Substitutions in a minibinder against an Aspergillus DUF7587 protein

The target is a DUF7587 domain-containing protein from Aspergillus.

Target sequence: MPSWESGRFVYRVESDHSRAQMIEDLGILSEGNQWVPFRPQDWRQRSDLQVELWVHLNWGNRRPTAFISTSSDREWAFHEAKRRRRAGETNVRVHMIDASRLGAYRSREGHKVTVMKLDTWLNVAKTYLPEYADFPCSENEYLFLHCIPEDLIVKTWWW

Starting binder: MKKFSKKEKEQIVEILKLVLMKVFGVKDEEKAEKKAKKQLKEYKKMTDAEKFIKEFVEFILDNILSLIKDEDSKEELKKAVKELLKLKKES

Structure prediction before any mutation:
Amino acid sequence: MPSWESGRFVYRVESDHSRAQMIEDLGILSEGNQWVPFRPQDWRQRSDLQVELWVHLNWGNRRPTAFISTSSDREWAFHEAKRRRRAGETNVRVHMIDASRLGAYRSREGHKVTVMKLDTWLNVAKTYLPEYADFPCSENEYLFLHCIPEDLIVKTWWW
Amino acid sequence: MKKFSKKEKEQIVEILKLVLMKVFGVKDEEKAEKKAKKQLKEYKKMTDAEKFIKEFVEFILDNILSLIKDEDSKEELKKAVKELLKLKKES
Repeated sequence: MPSWESGRFVYRVESDHSRAQMIEDLGILSEGNQWVPFRPQDWRQRSDLQVELWVHLNWGNRRPTAFISTSSDREWAFHEAKRRRRAGETNVRVHMIDASRLGAYRSREGHKVTVMKLDTWLNVAKTYLPEYADFPCSENEYLFLHCIPEDLIVKTWWW
Repeated sequence: MKKFSKKEKEQIVEILKLVLMKVFGVKDEEKAEKKAKKQLKEYKKMTDAEKFIKEFVEFILDNILSLIKDEDSKEELKKAVKELLKLKKES
């Protein structure tokens, strides 16, 4: 049972400079296309999830991952959009995503799509992630695996 | 279901310690060793030792090695994996 209740929203800031962007009829696709199960069944699948999560959170590593970051902090998202606009990024927008609508979506590769809070991902992975990982929005961060379906994007603000 | 030899267990711990320190950024060697031993305990619950060692070597070489940028650290990990394979053949 997802922990999501009806009307629970997360936000993603996007621009022409973003590595993962909204694509008509597809939604927002993860930059990496690796299959990573959200419920690992053996030590190898758990290890694969740990590595994918760590790569995604490690700013010094630029390998594409199957994760897409969002935030439950609406005010942060609007402030971040303003910052990107002032920095010269074009077509800056904030997508409002209704995670309660996720249902039984699958990526174009057939992988089950899911979203969980970062803390939940860390627990599922039973990860060795460094205790010193610095992630400024970790309390409010939610990670989609594989994609954010277009049907979940209920509103977009432009800046 | 085959059990891990003592030497195999020690070598798996050394490999996991190297991964924790070189890839996952664990700076305290004693902490890395403690985490590696805890992880090996979980591995022993879930797999046959012979099957595990084959898959573990593949995982390290295929997925972990490329995350290490420092060539000396890369070579250290490769040597540790070769030692594990040598121990498997001797058993």

All structures and effects on binding described here are computed, not measured.

The first step changes binder phenylalanine 59 to arginine and leucine 67 to tyrosine, both in helix 3. Phe59 rests against target Trp43, Arg44, Ser47 and Val51, and Leu67 against target Val55. The pair is expected to hurt badly, and no reliable binding position emerges. A positive charge beside target Arg44 may be partly responsible.

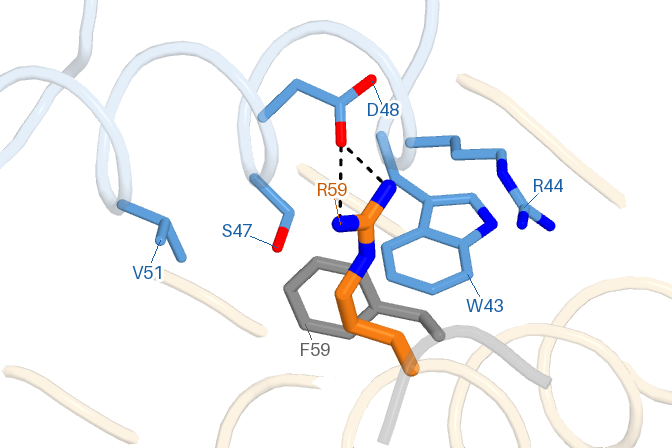
Phenylalanine 59 to arginine near target Trp43 and Arg44, with the old side chain gray, the new orange and target residues blue. In every panel, a dashed line is a polar contact in that particular model; the text goes by what most predictions agree on, which may be fewer bonds.

Next, leucine 20 goes to phenylalanine in helix 1 and lysine 35 to methionine in helix 2. Leu20 has no lasting target contact, and Lys35 grazes target Tyr128. This is predicted to stabilize the complex and becomes the running best. Met35 lies against target Tyr132, and binder Gln39 gains a hydrogen bond to target Gln50. Phe20 makes no consistent contact, so any contribution is probably indirect.

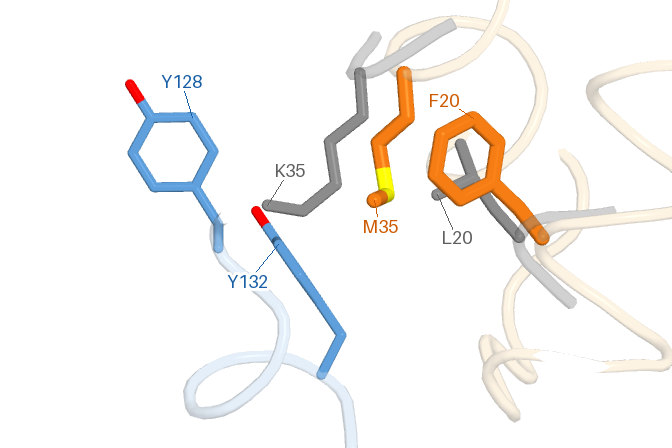
Lysine 35 to methionine and leucine 20 to phenylalanine, with target Tyr128 and Tyr132.

Lysine 31 to serine, in helix 2, comes with phenylalanine 59 to glutamate. The old residues touch target Tyr132 and the Trp43 patch, respectively. The prediction is a strongly destabilized complex. Ser31 loses contact, while Glu59 forms a salt bridge with target Arg44 but sits near the like-charged Asp48. That seems poor compensation for lost aromatic packing.

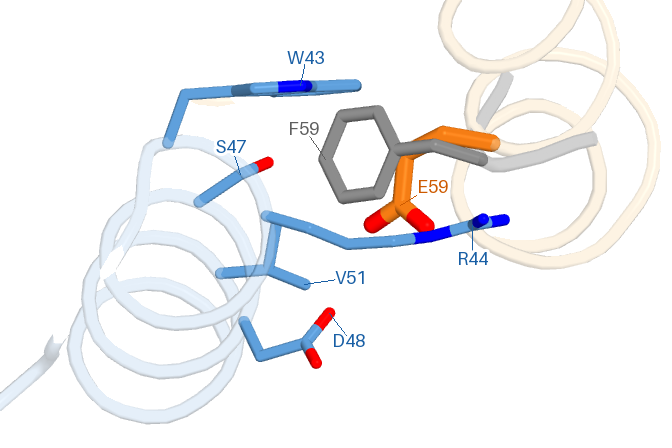
Phenylalanine 59 to glutamate, with target Trp43, Arg44 and Asp48.

In helix 3, phenylalanine 52 changes to tyrosine and leucine 67 to glutamine, where the old side chains meet target Trp43 and Val55, respectively. These substitutions are expected to hurt greatly, and the binder cannot be placed with confidence. Both bring polar groups to hydrophobic contacts, plausibly at a desolvation cost.

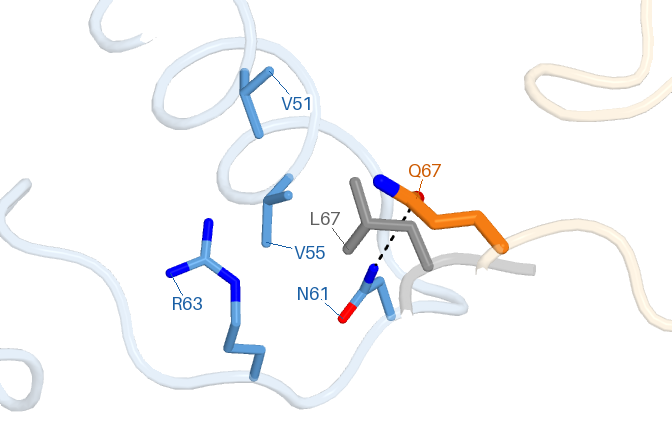
Leucine 67 to glutamine, with target Val51, Val55, Asn61 and Arg63.

The next step takes methionine 46 to leucine in helix 2, with glutamate 55 to asparagine and phenylalanine 59 to leucine in helix 3. All three originals touch target Trp43, and Met46 also reaches target Asp42 and Arg46. A large destabilization is predicted, with no dependable binding geometry. Reshaping so much around that tryptophan may loosen its fit.

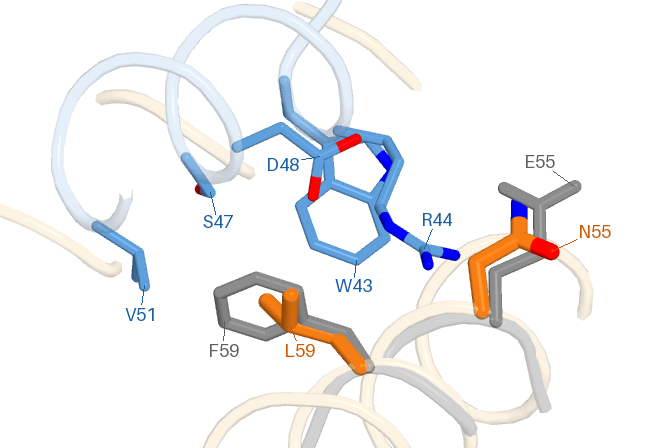
Phenylalanine 59 to leucine and glutamate 55 to asparagine, overlaid on the earlier pose near target Trp43 and Val51.

Phenylalanine 56 to leucine alters a single helix 3 contact with target Trp43. It is expected to hurt. Leu56 still touches the tryptophan, which suggests that the broader aromatic surface fits the indole better.

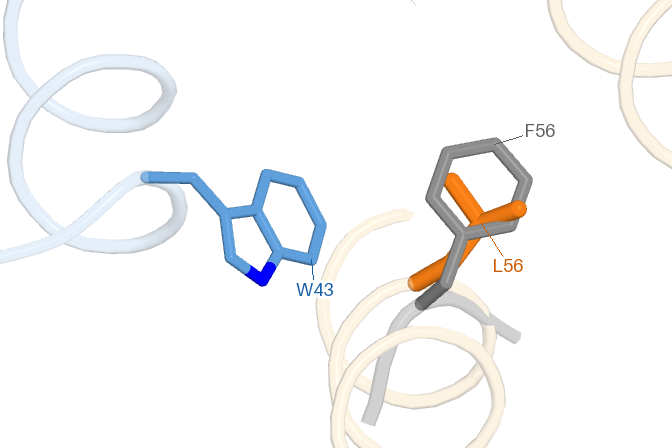
Phenylalanine 56 to leucine beside target Trp43.

Binder tyrosine 43, in helix 2, then goes to tryptophan, methionine 46 to aspartate and glutamate 55 to proline. Each original contacts target Trp43, and Tyr43 also hydrogen-bonds to target Ser47. Together they are predicted to destabilize the complex. Asp46 pairs with target Arg46, but the Ser47 bond disappears and binder Phe59 leaves the target tryptophan. Proline may also strain helix 3.

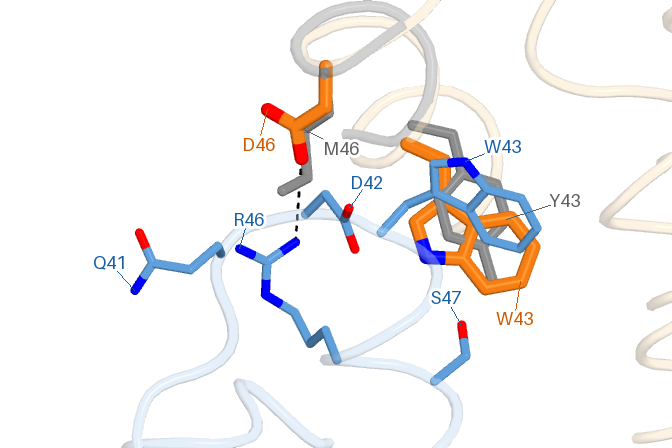
Methionine 46 to aspartate and tyrosine 43 to tryptophan, with target Trp43, Arg46 and Ser47.

Methionine 35 to lysine, glutamine 39 to leucine and phenylalanine 59 to tryptophan replace the partners of target Tyr132, Gln50 and the Trp43 patch. The set is expected to hurt. Binder Trp59 keeps the old packing and adds a hydrogen bond to target Asp48, although binder Asn63 loses its own. Positions 35 and 39 surrender their former contacts, which may outweigh any gain.

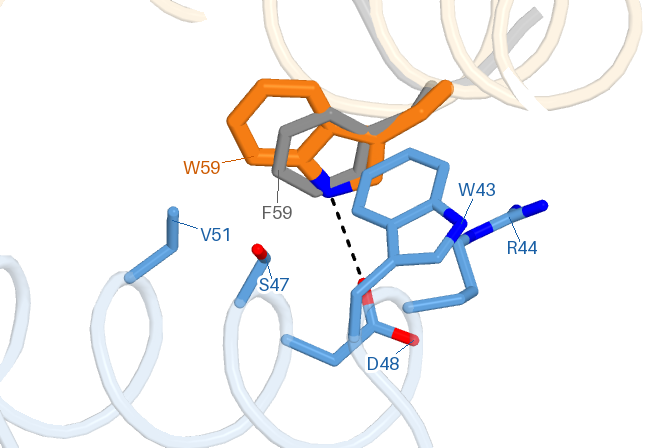
Phenylalanine 59 to tryptophan, with target Trp43, Asp48 and Val51.

Phenylalanine 24 to valine shrinks a helix 1 residue lying against target Trp54 and Leu129. This is expected to help, and it joins the running best. Val24 touches target Trp54 and Pro130, and binder Val19 and Phe20 now reach Trp54 too. The smaller residue seems to let the helix settle against that ring, despite lost contacts with target Tyr132.

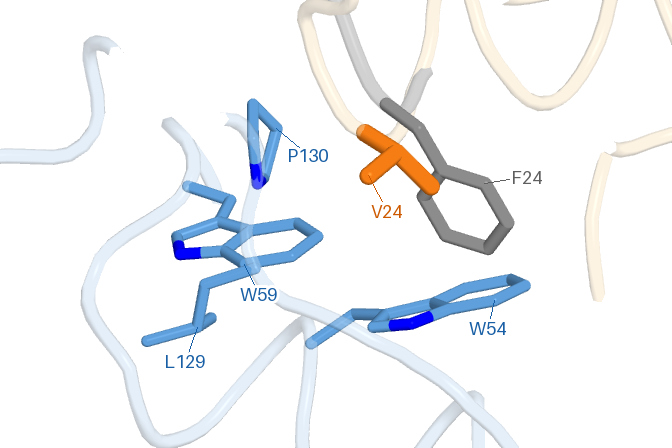
Phenylalanine 24 to valine, with target Trp54, Leu129 and Pro130.

From there, valine 24 changes to methionine, tyrosine 43 to leucine and phenylalanine 59 to tryptophan. The first sits against target Trp54 and Pro130, and the others share target Trp43 and Ser47. The combination is predicted to destabilize the complex. Packing persists at all three positions and binder Trp59 bonds to target Asp48, but Leu43 cannot supply the hydrogen bond to Ser47, a possible cause.

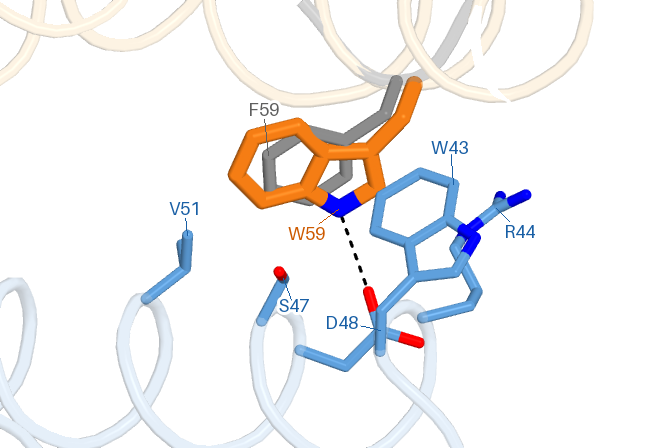
Phenylalanine 59 to tryptophan among target Trp43, Ser47 and Asp48.

In helix 2, lysine 31 goes to tyrosine and glutamine 39 to alanine. Lys31 brushes target Pro130 and Glu131, while Gln39 bonds to target Gln50. The change is expected to hurt severely, and the binder's placement becomes uncertain. Alanine cannot keep the hydrogen bond, though the bulky tyrosine could also be responsible.

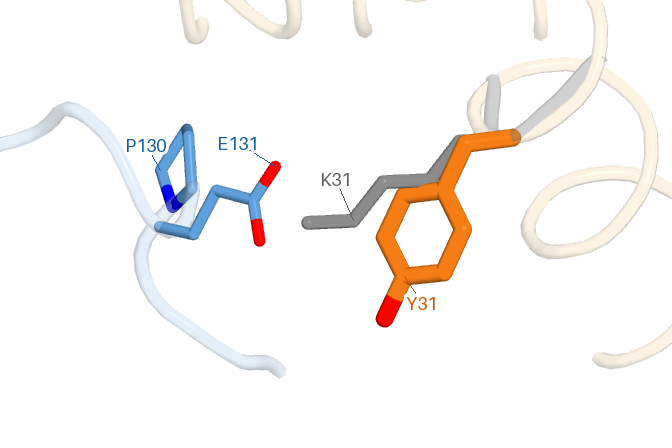
Lysine 31 to tyrosine, overlaid on the earlier pose beside target Pro130 and Glu131.

Another step combines valine 24 to phenylalanine, methionine 46 to valine and serine 66 to histidine. Val24 touches target Trp54 and Pro130, Met46 spans target Asp42, Trp43 and Arg46, and Ser66 in helix 3 has no regular partner. Marked destabilization is predicted. Phe24 keeps only Trp54, Val46 scarcely reaches Trp43, and His66 skims target Arg63. Packing probably suffers around both tryptophans.

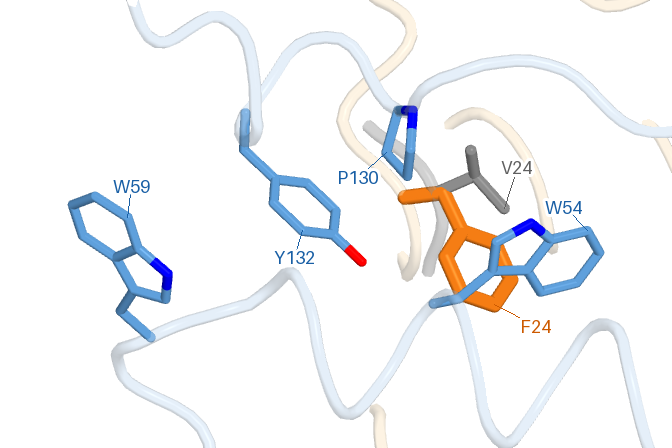
Valine 24 to phenylalanine, with target Trp54, Pro130 and Tyr132.

Valine 19 to leucine and valine 23 to alanine, in helix 1, accompany phenylalanine 52 to tryptophan. Both valines touch target Trp54, Val23 only lightly, and Phe52 meets target Trp43. These are expected to hurt substantially. Leu19 and Trp52 keep their partners and Ala23 makes a backbone hydrogen bond to target Asn61, but the binder shifts, losing its bonds to target Gln50 and Ser47. The added bulk may push it out of register.

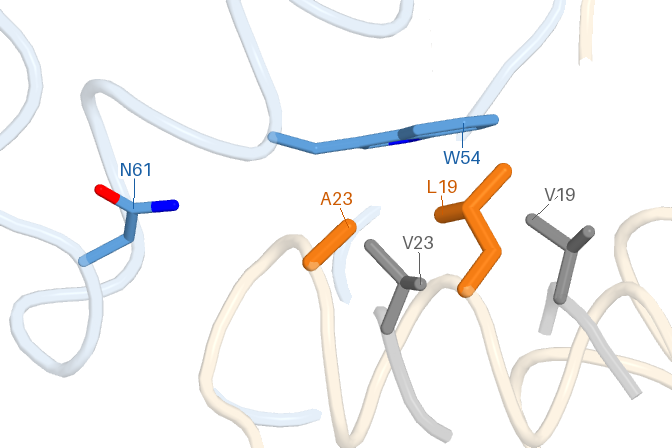
Valine 19 to leucine and valine 23 to alanine, with target Trp54 and Asn61.

Glutamate 55 to aspartate and phenylalanine 59 to methionine change two neighbors of target Trp43. They are predicted to destabilize the complex greatly. Both still touch the tryptophan, but Met59 lacks the packing against target Arg44 and Val51. A flexible chain apparently covers this patch less well than a ring.

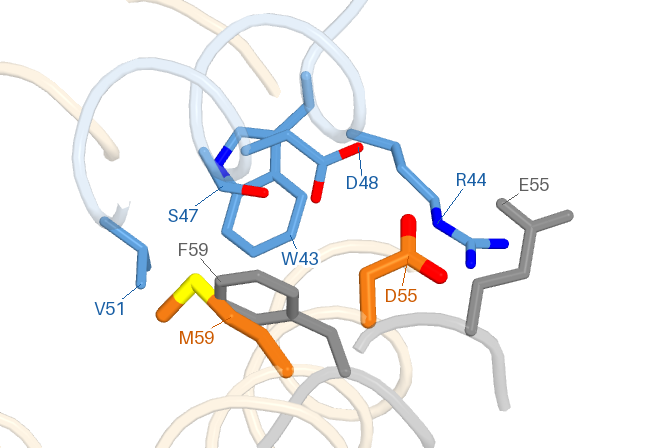
Phenylalanine 59 to methionine and glutamate 55 to aspartate, with target Trp43, Arg44 and Val51.

Next come methionine 46 to arginine, phenylalanine 56 to asparagine and leucine 67 to proline. The first two originals lie against target Trp43, the third against target Val55. This is expected to hurt heavily, and no trustworthy arrangement of the complex results. Lost hydrophobic surface, repulsion from target Arg46 and a proline in helix 3 could each contribute.

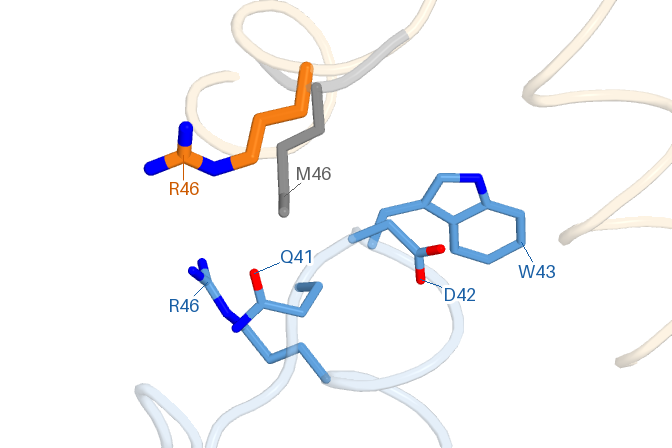
Methionine 46 to arginine, overlaid on the earlier pose near target Asp42, Trp43 and Arg46.

Valine 24 to methionine and phenylalanine 59 to tryptophan return, now with alanine 80 to leucine in helix 4. Val24 and Phe59 occupy the target's Trp54 and Trp43 patches, while Ala80 has no stable contact. The trio is predicted to stabilize the complex and becomes the running best. Met24 spans target Trp54, Tyr128 and Pro130, and binder Trp59 again bonds to target Asp48. The earlier variant with this pair had Leu43 and Ala80, so retaining Tyr43, adding Leu80 or both must make the difference. Leu80 stays off the interface, so contacts cannot explain any role it has.

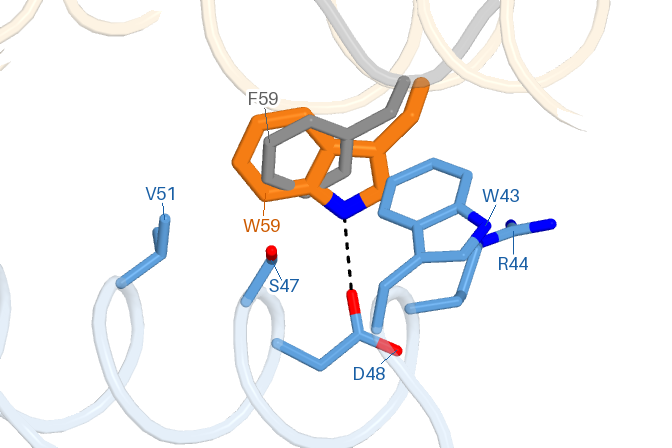
Phenylalanine 59 to tryptophan, with target Trp43, Arg44 and Asp48.

Methionine 24 then goes to valine, lysine 27 to glutamate and glutamine 39 to tyrosine. Met24 covers the target's Trp54 patch, Lys27 grazes target Glu131 from a loop, and Gln39 bonds to target Gln50. The substitutions are expected to hurt a great deal. Val24 meets target Trp54 and Phe135, Glu27 has no steady partner, and Tyr39 bonds to target Ser47. Polar links to target Tyr128, Glu131 and Tyr132 give way to others, suggesting a poorer fit along that loop.

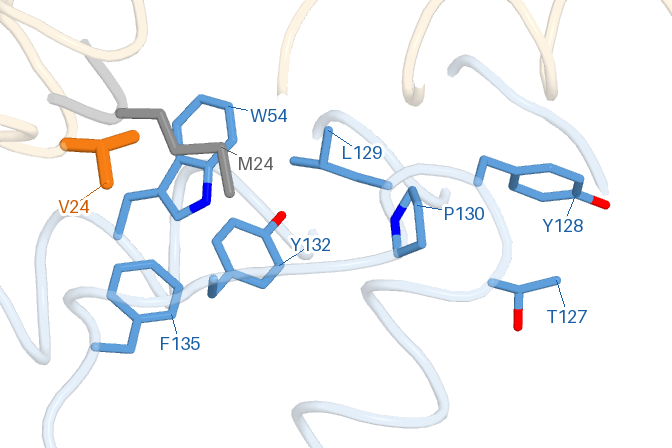
Methionine 24 to valine, with target Trp54, Tyr128, Pro130 and Phe135.

The best design overall carries leucine 20 to phenylalanine, phenylalanine 24 to methionine, lysine 35 to methionine, phenylalanine 59 to tryptophan and alanine 80 to leucine. Its complex is predicted to be far more stable than the starting one, with a confidently modelled interface.

Final binder: MKKFSKKEKEQIVEILKLVFMKVMGVKDEEKAEKMAKKQLKEYKKMTDAEKFIKEFVEWILDNILSLIKDEDSKEELKKLVKELLKLKKES

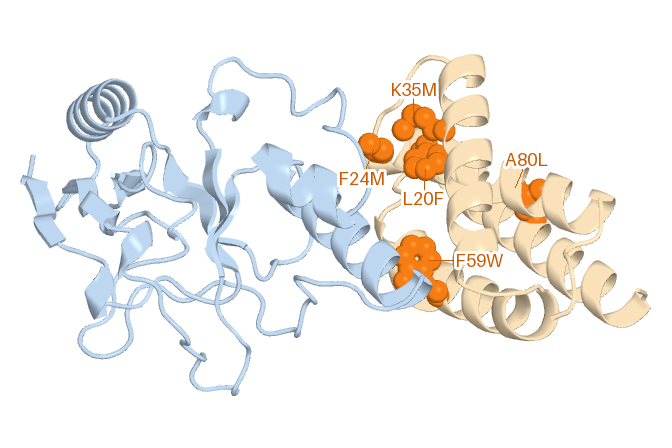
The whole final complex, with the target pale blue, the binder pale orange and side chains that differ from the start as orange spheres.

The predictions favor a binder that packs around two target tryptophans. Target Trp43 is surrounded by binder Tyr43, Met46, Thr47, Phe52, Glu55, Phe56 and Trp59. Phenylalanine is preferred to leucine at 56. Evidence from combined substitutions, which is less direct, points to phenylalanine or tryptophan at 59, phenylalanine at 52 and a long nonpolar methionine at 46. Target Trp54 is met by binder Phe20 and position 24, where valine does better than phenylalanine and methionine serves in the best combination.

Around these patches, the favored designs keep hydrogen bonds from binder Gln39 to target Gln50 and from binder Tyr43 to target Ser47, with binder Leu67 against target Val55. The predictions disfavor variants that remove those bonds, put charged or nonaromatic residues at 59, replace Met46 or Leu67, or bring proline into helix 3. New salt bridges do not rescue the variants that give up packing around target Trp43.